# Fitting a minibinder to a Legionella Dot/Icm substrate

A phenylalanine on one of the target's helices marked this site, with leucines beside it and charged residues toward either end. The target was a Dot/Icm secretion system substrate from Legionella, possibly a single domain of it, and the binder was a helical minibinder of 75 residues. All complexes here were modeled, so contacts and binding outcomes are predictions, not measurements.

Target sequence: MFNEEKSKLIRNTELAALGMDEINKRFPLGALNRKDVVATLPAEVYKEQLLLLFTIRNMIRDKDFKADHLFQFLQAAQCGEMTFFAVCRIEEACPEAKVEAVSLKHHEMVVIGRKKNSDPKNILTWGKNAVICDPWAKMSYMATSFFKVRDETPHIPFFVKEGEEIQEHFLAGNPSIIS

Starting binder: VVMSIEEFIEYVEEMYESAKETLISNLKYFNPDDDDLSEEELEELKERARRKLLRLFKKIANDDGERHFRFRDFV

The predicted pose of the binder on its target:
């Protein structure tokens, strides 16, 4: 599947799907800050998951814990945790791929195959082979389609206007956990 | 540099207390018509979360024949 003779776009699209699948397996209850998830979970379940999530985030901010160990009992997460683990799993599957976390004003997601030396703050420079993996939104798409996807999904909190800079993002292997 | 079970319980309690306001705000955002969590409900949630984190700590703690967990196994 990760044959170098395939186009980079096809490979990156397949890696995005892998990242989505891995996150669905790891967090089967979904995202704790999506209204559709909150509406369908038993109240005690989502409250416990939220408390664990916020407590673990505080522990990670306070001391240099290994995130994989602390998150073993979470069945749901938010966009930051999903992005962190998706980057990790995609890197394991394809160490040669460029995999990065992308921070937006109120959202985080993964980019695979951003063009070398492109402007990390300007998604329009990321090239035709860059693929977004967004497990929170349950979507993957070419980065060149970002503004079309944003316009077609107004319930997702991208809050990025065309021409605005995207906030900085981190290199693969060192994604930040959203505070 | 080893953390005892008692030290871990206190540490998790501190982390929980600083997370409590964030939890309450999140619940109000998603369920604005629901009653606020009672102190009893908050204590029950805390106890369940503490037990899960304690199980994790015991599972991966490096025990050298004493009842202390090794903090370094989390770093």
């Amino acid at each position: 599947m990760f044959n170098e003779e395939k186009s980079k776009l096809i490979r990156n699209t397949e890696l995005a799907a892998l990242g989505m699948d891995e996150i669905n397996k790891r967090f089967p209850l979904g995202a704790l800050n999506r209204k559709d998830v909150v509406a369908t979970l038993p109240a005690e379940v989502y409250k416990e998951q939220l408390l664990l999530l916020f407590t673990i985030r505080n522990m990670i901010r306070d001391k240099d814990f290994k995130a994989d160990h602390l998150f073993q009992f979470l069945q749901a997460a938010q966009c930051g945790e999903m992005t962190f683990f998706a980057v990790c799993r995609i890197e394991e599957a394809c160490p040669e791929a460029k995999v990065e976390a992308v921070s937006l004003k109120h959202h985080e997601m993964v980019v695979i195959g951003r063009k070398k030396n492109s402007d990390p703050k300007n998604i329009l420079t990321w090239g035709k082979n860059a693929v977004i993996c967004d497990p929170w939104a349950k979507m993957s798409y070419m980065a060149t389609s970002f503004f079309k996807v944003r316009d077609e999904t107004p319930h997702i909190p991208f809050f990025v206007k065309e021409g605005e800079e995207i906030q900085e993002h981190f290199l693969a292997g060192n994604p930040s956990i959203i505070s | 540099v080893v953390m005892s079970i008692e030290e871990f319980i206190e540490y998790v309690e501190e982390m929980y207390e600083s997370a409590k306001e964030t939890l309450i705000s999140n619940l109000k955002y998603f369920n604005p018509d629901d009653d606020d969590l009672s102190e009893e409900e908050l204590e029950e949630l805390k106890e369940r979360a503490r037990r899960k984190l304690l199980r994790l700590f015991k599972k991966i703690a490096n025990d050298d024949g004493e009842r202390h967990f090794r903090f370094r196994d989390f770093v």

Each round mutated the best binder so far, called the reference, and was judged against it.

## Round 1

Phenylalanine in place of Leu37, glutamine in place of Leu45 and leucine in place of Phe71 made the design less likely to bind, by the model. The binder's loop residue Leu37 and second-helix Leu45 had both rested on target Lys47, while its third-helix Phe71 had no steady partner. The variant could not be placed reliably, so the cause stayed open.

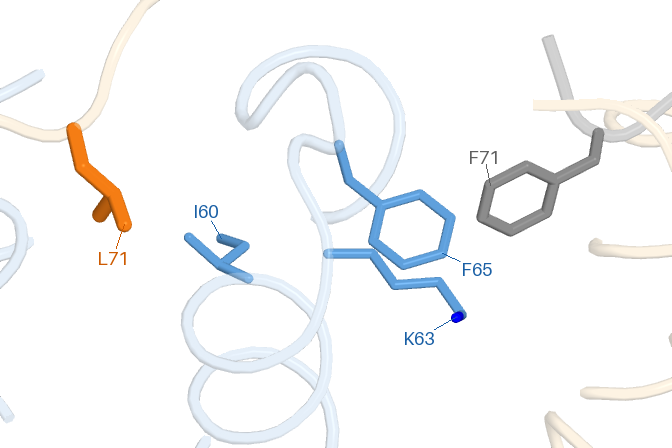
Leucine (orange) in place of Phe71 (gray), overlaid on the earlier pose, with target Ile60, Lys63 and Phe65 (blue). Only one of the repeated predictions is pictured each time, with dashes for its possible hydrogen bonds; the text counts only contacts that most of the models share.

## Round 2

With lysine in place of Arg48 on the second helix, predicted binding was about as likely as before, and the reference stood. The pose shifted, but lysine kept the salt bridge to target Glu44 and the contact with Glu48, suggesting that either positive side chain would serve.

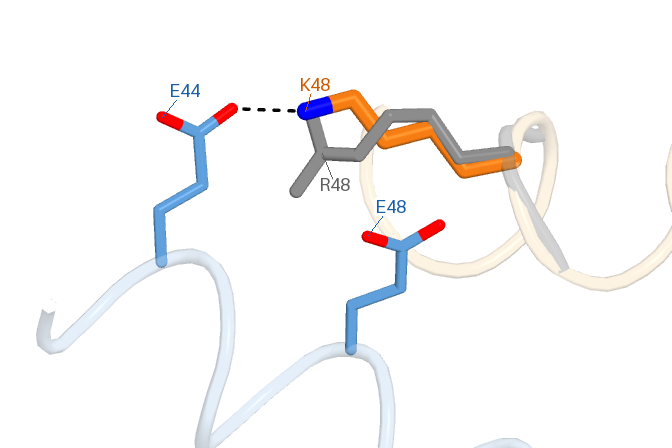
Lysine in place of Arg48, with target Glu44 and Glu48.

## Round 3

Methionine in place of Val1 made binding far more likely in the model and was carried forward. Valine had found no steady partner at the binder's amino terminus, whereas the longer, flexible methionine lay against target Lys63, Asp64 and Phe65. The pose also moved, bringing binder Phe57 onto target Met59, Phe65 and Leu70, so the gain may have come from burying more of this hydrophobic patch.

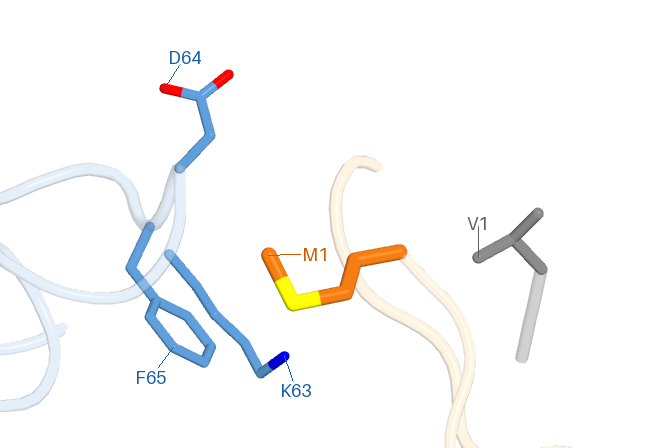
Methionine in place of Val1, the old binder overlaid on the new pose, with target Lys63, Asp64 and Phe65.

## Round 4

Glutamine in place of Ser18, phenylalanine in place of Asn26 and tyrosine in place of Leu45 lowered the predicted likelihood of binding. On the first helix, Gln18 only grazed target Asn58, as serine had, and Phe26 reached target Asn33 but gave up a hydrogen bond to Tyr46. Binder Tyr45 left target Lys47 for Glu44 and Leu51. The lost bond may have mattered, but the mutations could not be separated.

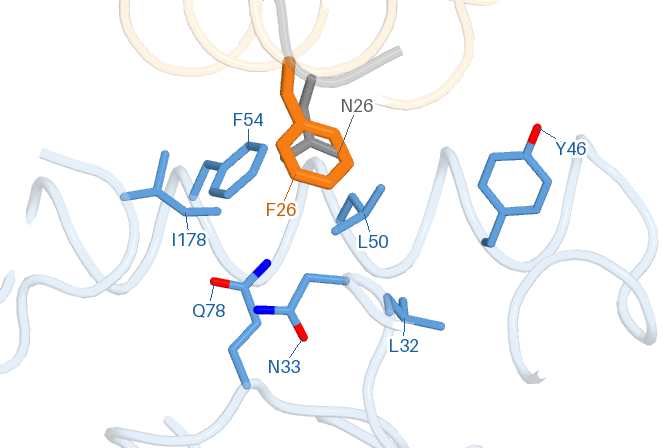
Phenylalanine in place of Asn26, with target Asn33, Tyr46, Leu50 and Phe54.

## Round 5

Glutamine in place of Asn26, with lysine in place of Asp36, gave a new reference that the model found more likely to bind. One methylene longer than asparagine, Gln26 kept the hydrogen bond to target Tyr46 and added others to Gln78 and the Leu32 backbone. Binder Glu41 also gained a salt bridge to target Lys47. The loop's Lys36 had no steady contact, making glutamine the likelier contributor, though it was not tested alone.

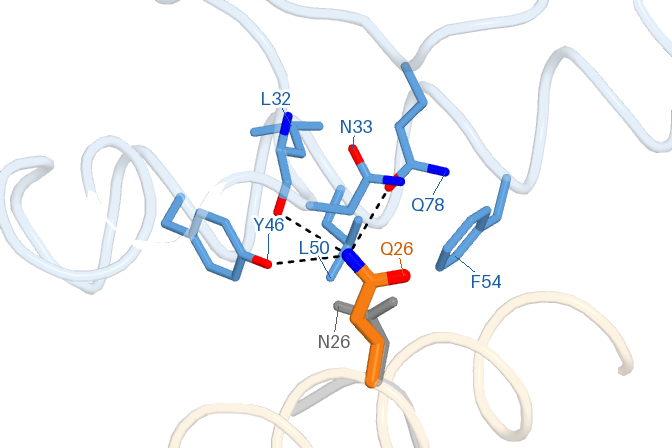
Glutamine in place of Asn26, with target Leu32, Tyr46 and Gln78.

## Round 6

Lysine in place of Met15 left the design far less likely to bind, by the model. This first-helix position still touched target Asn58 and Met59 and even gained a salt bridge to Asp62, but binder Met1 came off target Lys63 and Phe65. The ion pair probably could not repay that loss and the cost of putting a charge against target Met59.

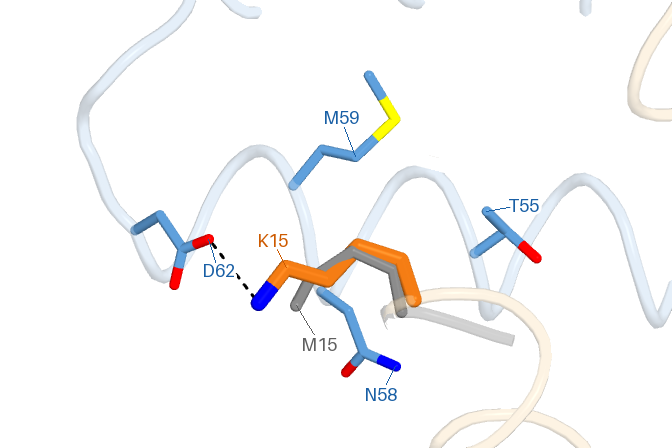
Lysine in place of Met15, with target Asn58, Met59 and Asp62.

## Round 7

Lysine in place of Met15 returned alongside glutamate in place of Ser18, and the model rated binding less likely than for the reference. Lys15 again paired with target Asp62, while Glu18 lost the hydrogen bond that serine made to target Asn58. The setback was smaller than with lysine alone, perhaps because a glutamate one turn away offset its charge.

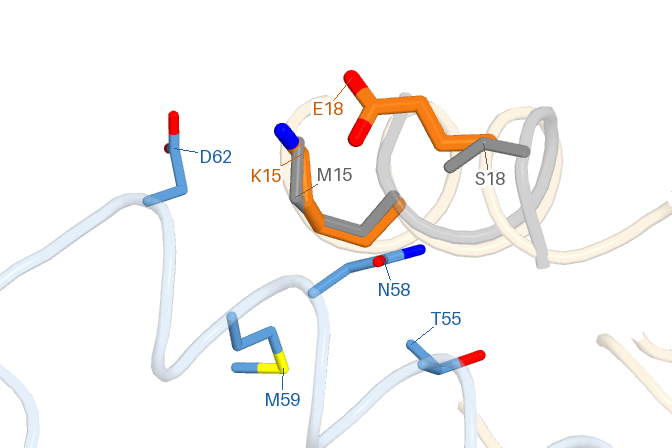
Lysine in place of Met15 and glutamate in place of Ser18, with target Asn58, Met59 and Asp62.

## Round 8

Leucine in place of Gln26, isoleucine in place of Leu56 and leucine in place of Asp64 made predicted binding far less likely. No dependable pose emerged to show why. Leucine could not have made Gln26's side-chain hydrogen bonds, but the other positions were engaged too: second-helix Leu56 had lain on target Leu70, Gln72 and Phe73, and the binder's loop residue Asp64 on target His69.

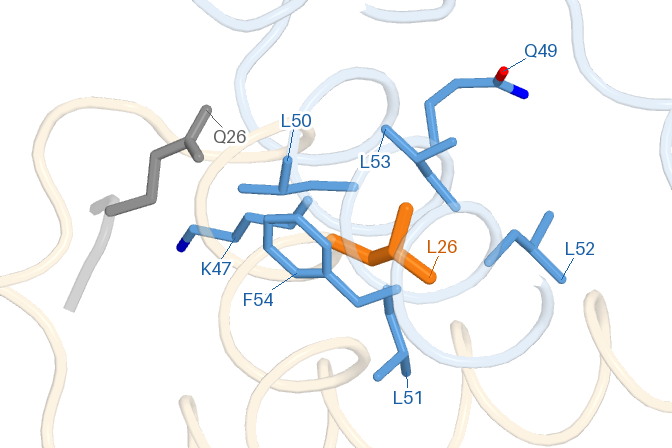
Leucine in place of Gln26, overlaid on the earlier pose, with target Leu50, Leu51 and Phe54.

## Round 9

Tyrosine in place of Leu45, now alone, was far less likely to give binding in the model. Leucine had covered target Lys47 and Glu48 from the second helix; tyrosine held only Lys47, and distant binder Phe57 lost target Met59. The bulkier ring apparently fitted less well against those long charged side chains.

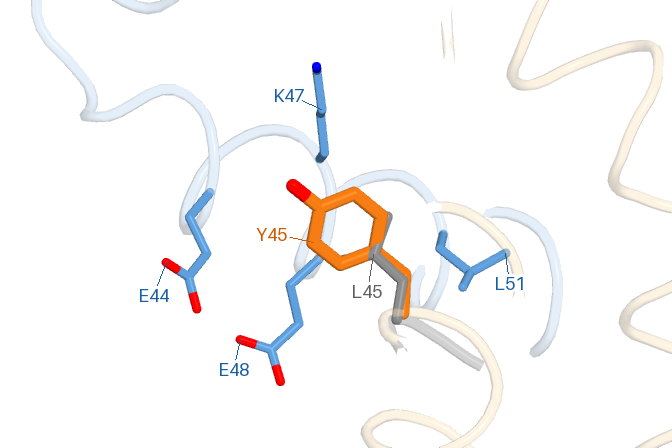
Tyrosine in place of Leu45, with target Glu44, Lys47, Glu48 and Leu51.

## Round 10

With leucine in place of Lys52, the predicted likelihood of binding fell sharply. This second-helix position traded a salt bridge with target Glu48 for hydrophobic contact with target Leu52. The charge pair seemed to be worth much more.

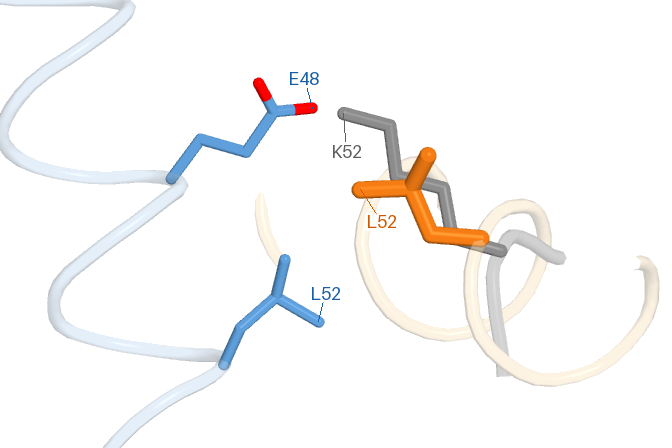
Leucine in place of binder Lys52, with target Glu48 and Leu52.

## Round 11

Tryptophan in place of Phe8 produced a design the model judged far less likely to bind. On the first helix, phenylalanine had only brushed target Met59, whereas tryptophan pressed on Met59 and Phe65. The pose shifted, however, and binder Leu53 and Phe57 lost target Leu52 and Met59, respectively. The larger ring may have gained its contacts at the second helix's expense.

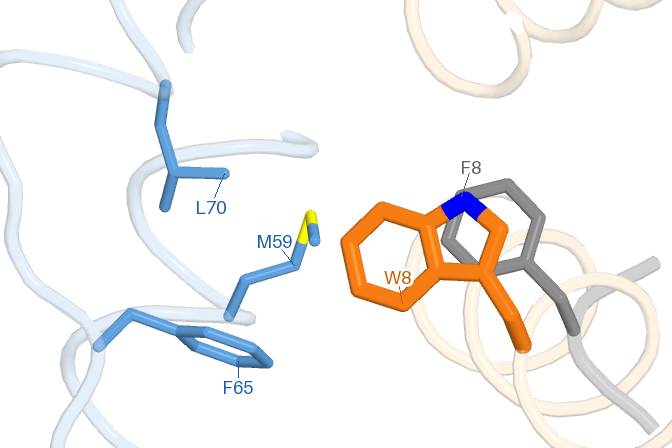
Tryptophan in place of Phe8, with target Met59, Phe65 and Leu70.

## Round 12

Arginine in place of Gln26, glutamate in place of Tyr29 and valine in place of His68 made binding far less likely, by the model. Arg26 lost glutamine's hydrogen bonds and touched only target Phe54. In a binder loop, Val68 lost histidine's bond to the target's Asp64 backbone and its contact with Lys66. First-helix position 29 had no steady partner either way, so the lost polar contacts were the more plausible cause.

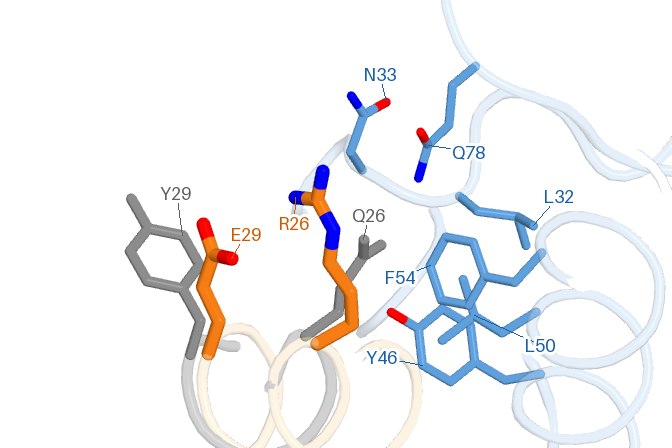
Arginine in place of Gln26 and glutamate in place of Tyr29, with target Leu32, Tyr46, Phe54 and Gln78.

## Round 13

Aspartate in place of Leu23 and methionine in place of Ala49 greatly reduced the modeled likelihood of binding. First-helix Leu23 had sat on target Leu50 and Leu51, and second-helix Ala49 on target Leu52. Burying a carboxylate among leucines is costly, and methionine may have crowded the interface, but no reliable pose was available to check either idea.

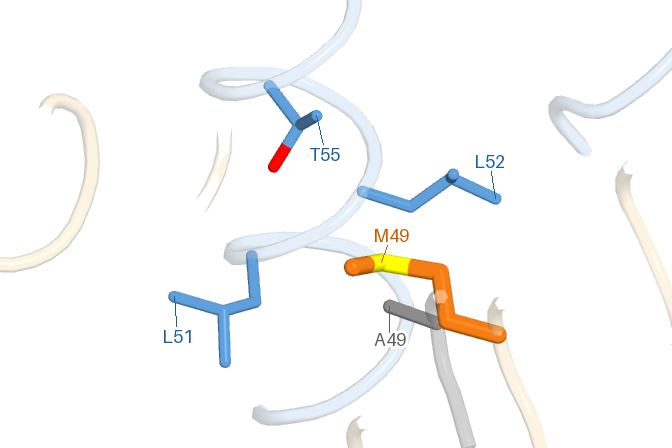
Methionine in place of Ala49, with target Leu51, Leu52 and Thr55.

## Round 14

Given lysine in place of Ser18 and glutamine in place of Glu66, the binder was predicted to be far less likely to bind. Lys18 lost the hydrogen bond to target Asn58, and loop position 66 lost a glancing contact with target Lys66. The pose also moved, taking binder Met1 off target Asp64 and Phe65, which may have added to the cost.

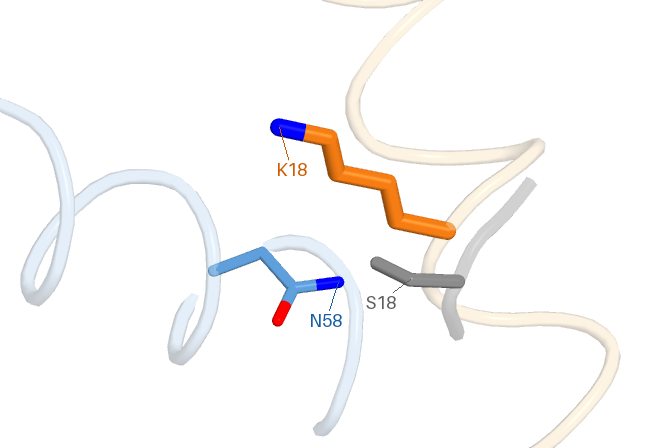
Lysine in place of Ser18, with target Asn58.

## Round 15

Leucine in place of Tyr16, glutamine in place of Thr22 and alanine in place of Leu54 made binding more likely in the model, and all three entered the reference. On the first helix, Leu16 kept target Thr55 and added Leu51, while Gln22 stayed on target Phe54 and reached Asn58 with a hydrogen bond. Second-helix position 54 had no steady contact before or after. In the shifted pose, binder Ala19 and Leu53 also met target Thr55, suggesting a closer fit that could not be credited to any one mutation.

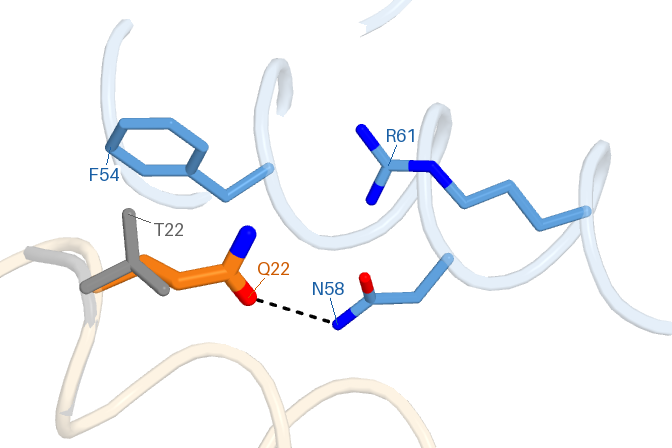
Glutamine in place of Thr22, with target Phe54, Asn58 and Arg61.

## Round 16

Alanine in place of Asp35 and glutamine in place of Ala49 left predicted binding less likely. The binder's loop position 35 had no steady contact in either form. Gln49 touched target Leu51 instead of Leu52, and binder Leu53 lost target Thr55, hinting that a larger polar residue fitted poorly among the leucines.

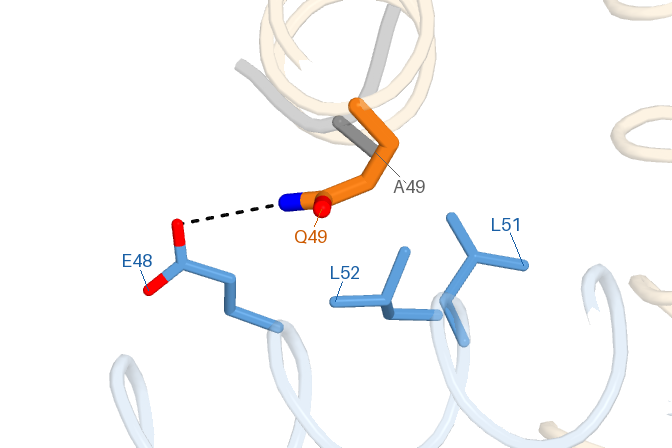
Glutamine in place of Ala49, with target Glu48, Leu51 and Leu52.

## Round 17

With phenylalanine in place of Ala19 and valine in place of Phe71, the design was far less likely to bind, by the model. First-helix Phe19 added contacts with target Leu51 and Asn58, but the pose moved and binder Gln22 lost its bond to Asn58. The binder's Phe71 had by now settled among target Ile60, Ala67, Phe71, Phe84 and Ile177; valine reached only Arg57 and Ile60. Crowding at one site, underfilling at the other, or both could have been responsible.

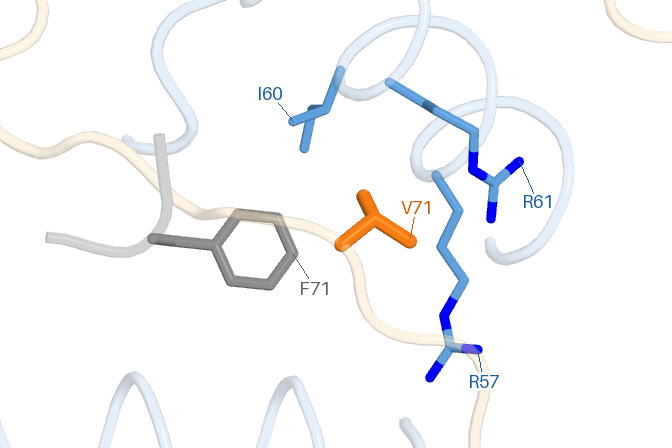
Valine in place of binder Phe71, the old binder overlaid on the new pose, with target Arg57, Ile60 and Arg61.

## What the target wants from a binder

The best design came from round 15 and was far more likely to bind than the start, by the model. Its complex was confidently predicted, and its new residues were Met1, Leu16, Gln22, Gln26, Lys36 and Ala54.

Final binder: MVMSIEEFIEYVEEMLESAKEQLISQLKYFNPDDDKLSEEELEELKERARRKLARLFKKIANDDGERHFRFRDFV

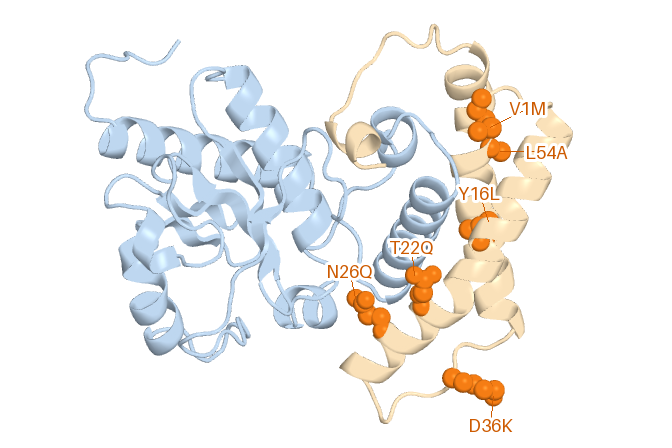
The final complex, with the target pale blue, the binder pale orange and the side chains changed from the start as orange spheres.

The predictions favored a hydrophobic face, with binder Met15, Leu16, Ala19, Leu23, Ala49 and Leu53 along the target helix from Leu50 to Met59. Beyond it, they favored methionine at binder position 1, against target Lys63 and Phe65. The best design also kept binder Phe71 in the hydrophobic cluster around target Ile60 and Phe84.

Among polar contacts, they favored glutamine at binder position 26 for target Leu32, Tyr46 and Gln78, and binder Ser18 and Gln22 for target Asn58, although that evidence came from combined mutations. Target Glu44 and Glu48 were best met by positive charges, arginine or lysine at binder position 48 and lysine at 52, with leucine nearby at 45.

The predictions disfavored larger rings at binder positions 8 and 45, lysine at 15 and a hydrophobic replacement at 52. Less certainly, they disfavored bulk at 19 or 49 and a charge at 23. Added contact at one position was often a poor trade when it displaced contacts elsewhere.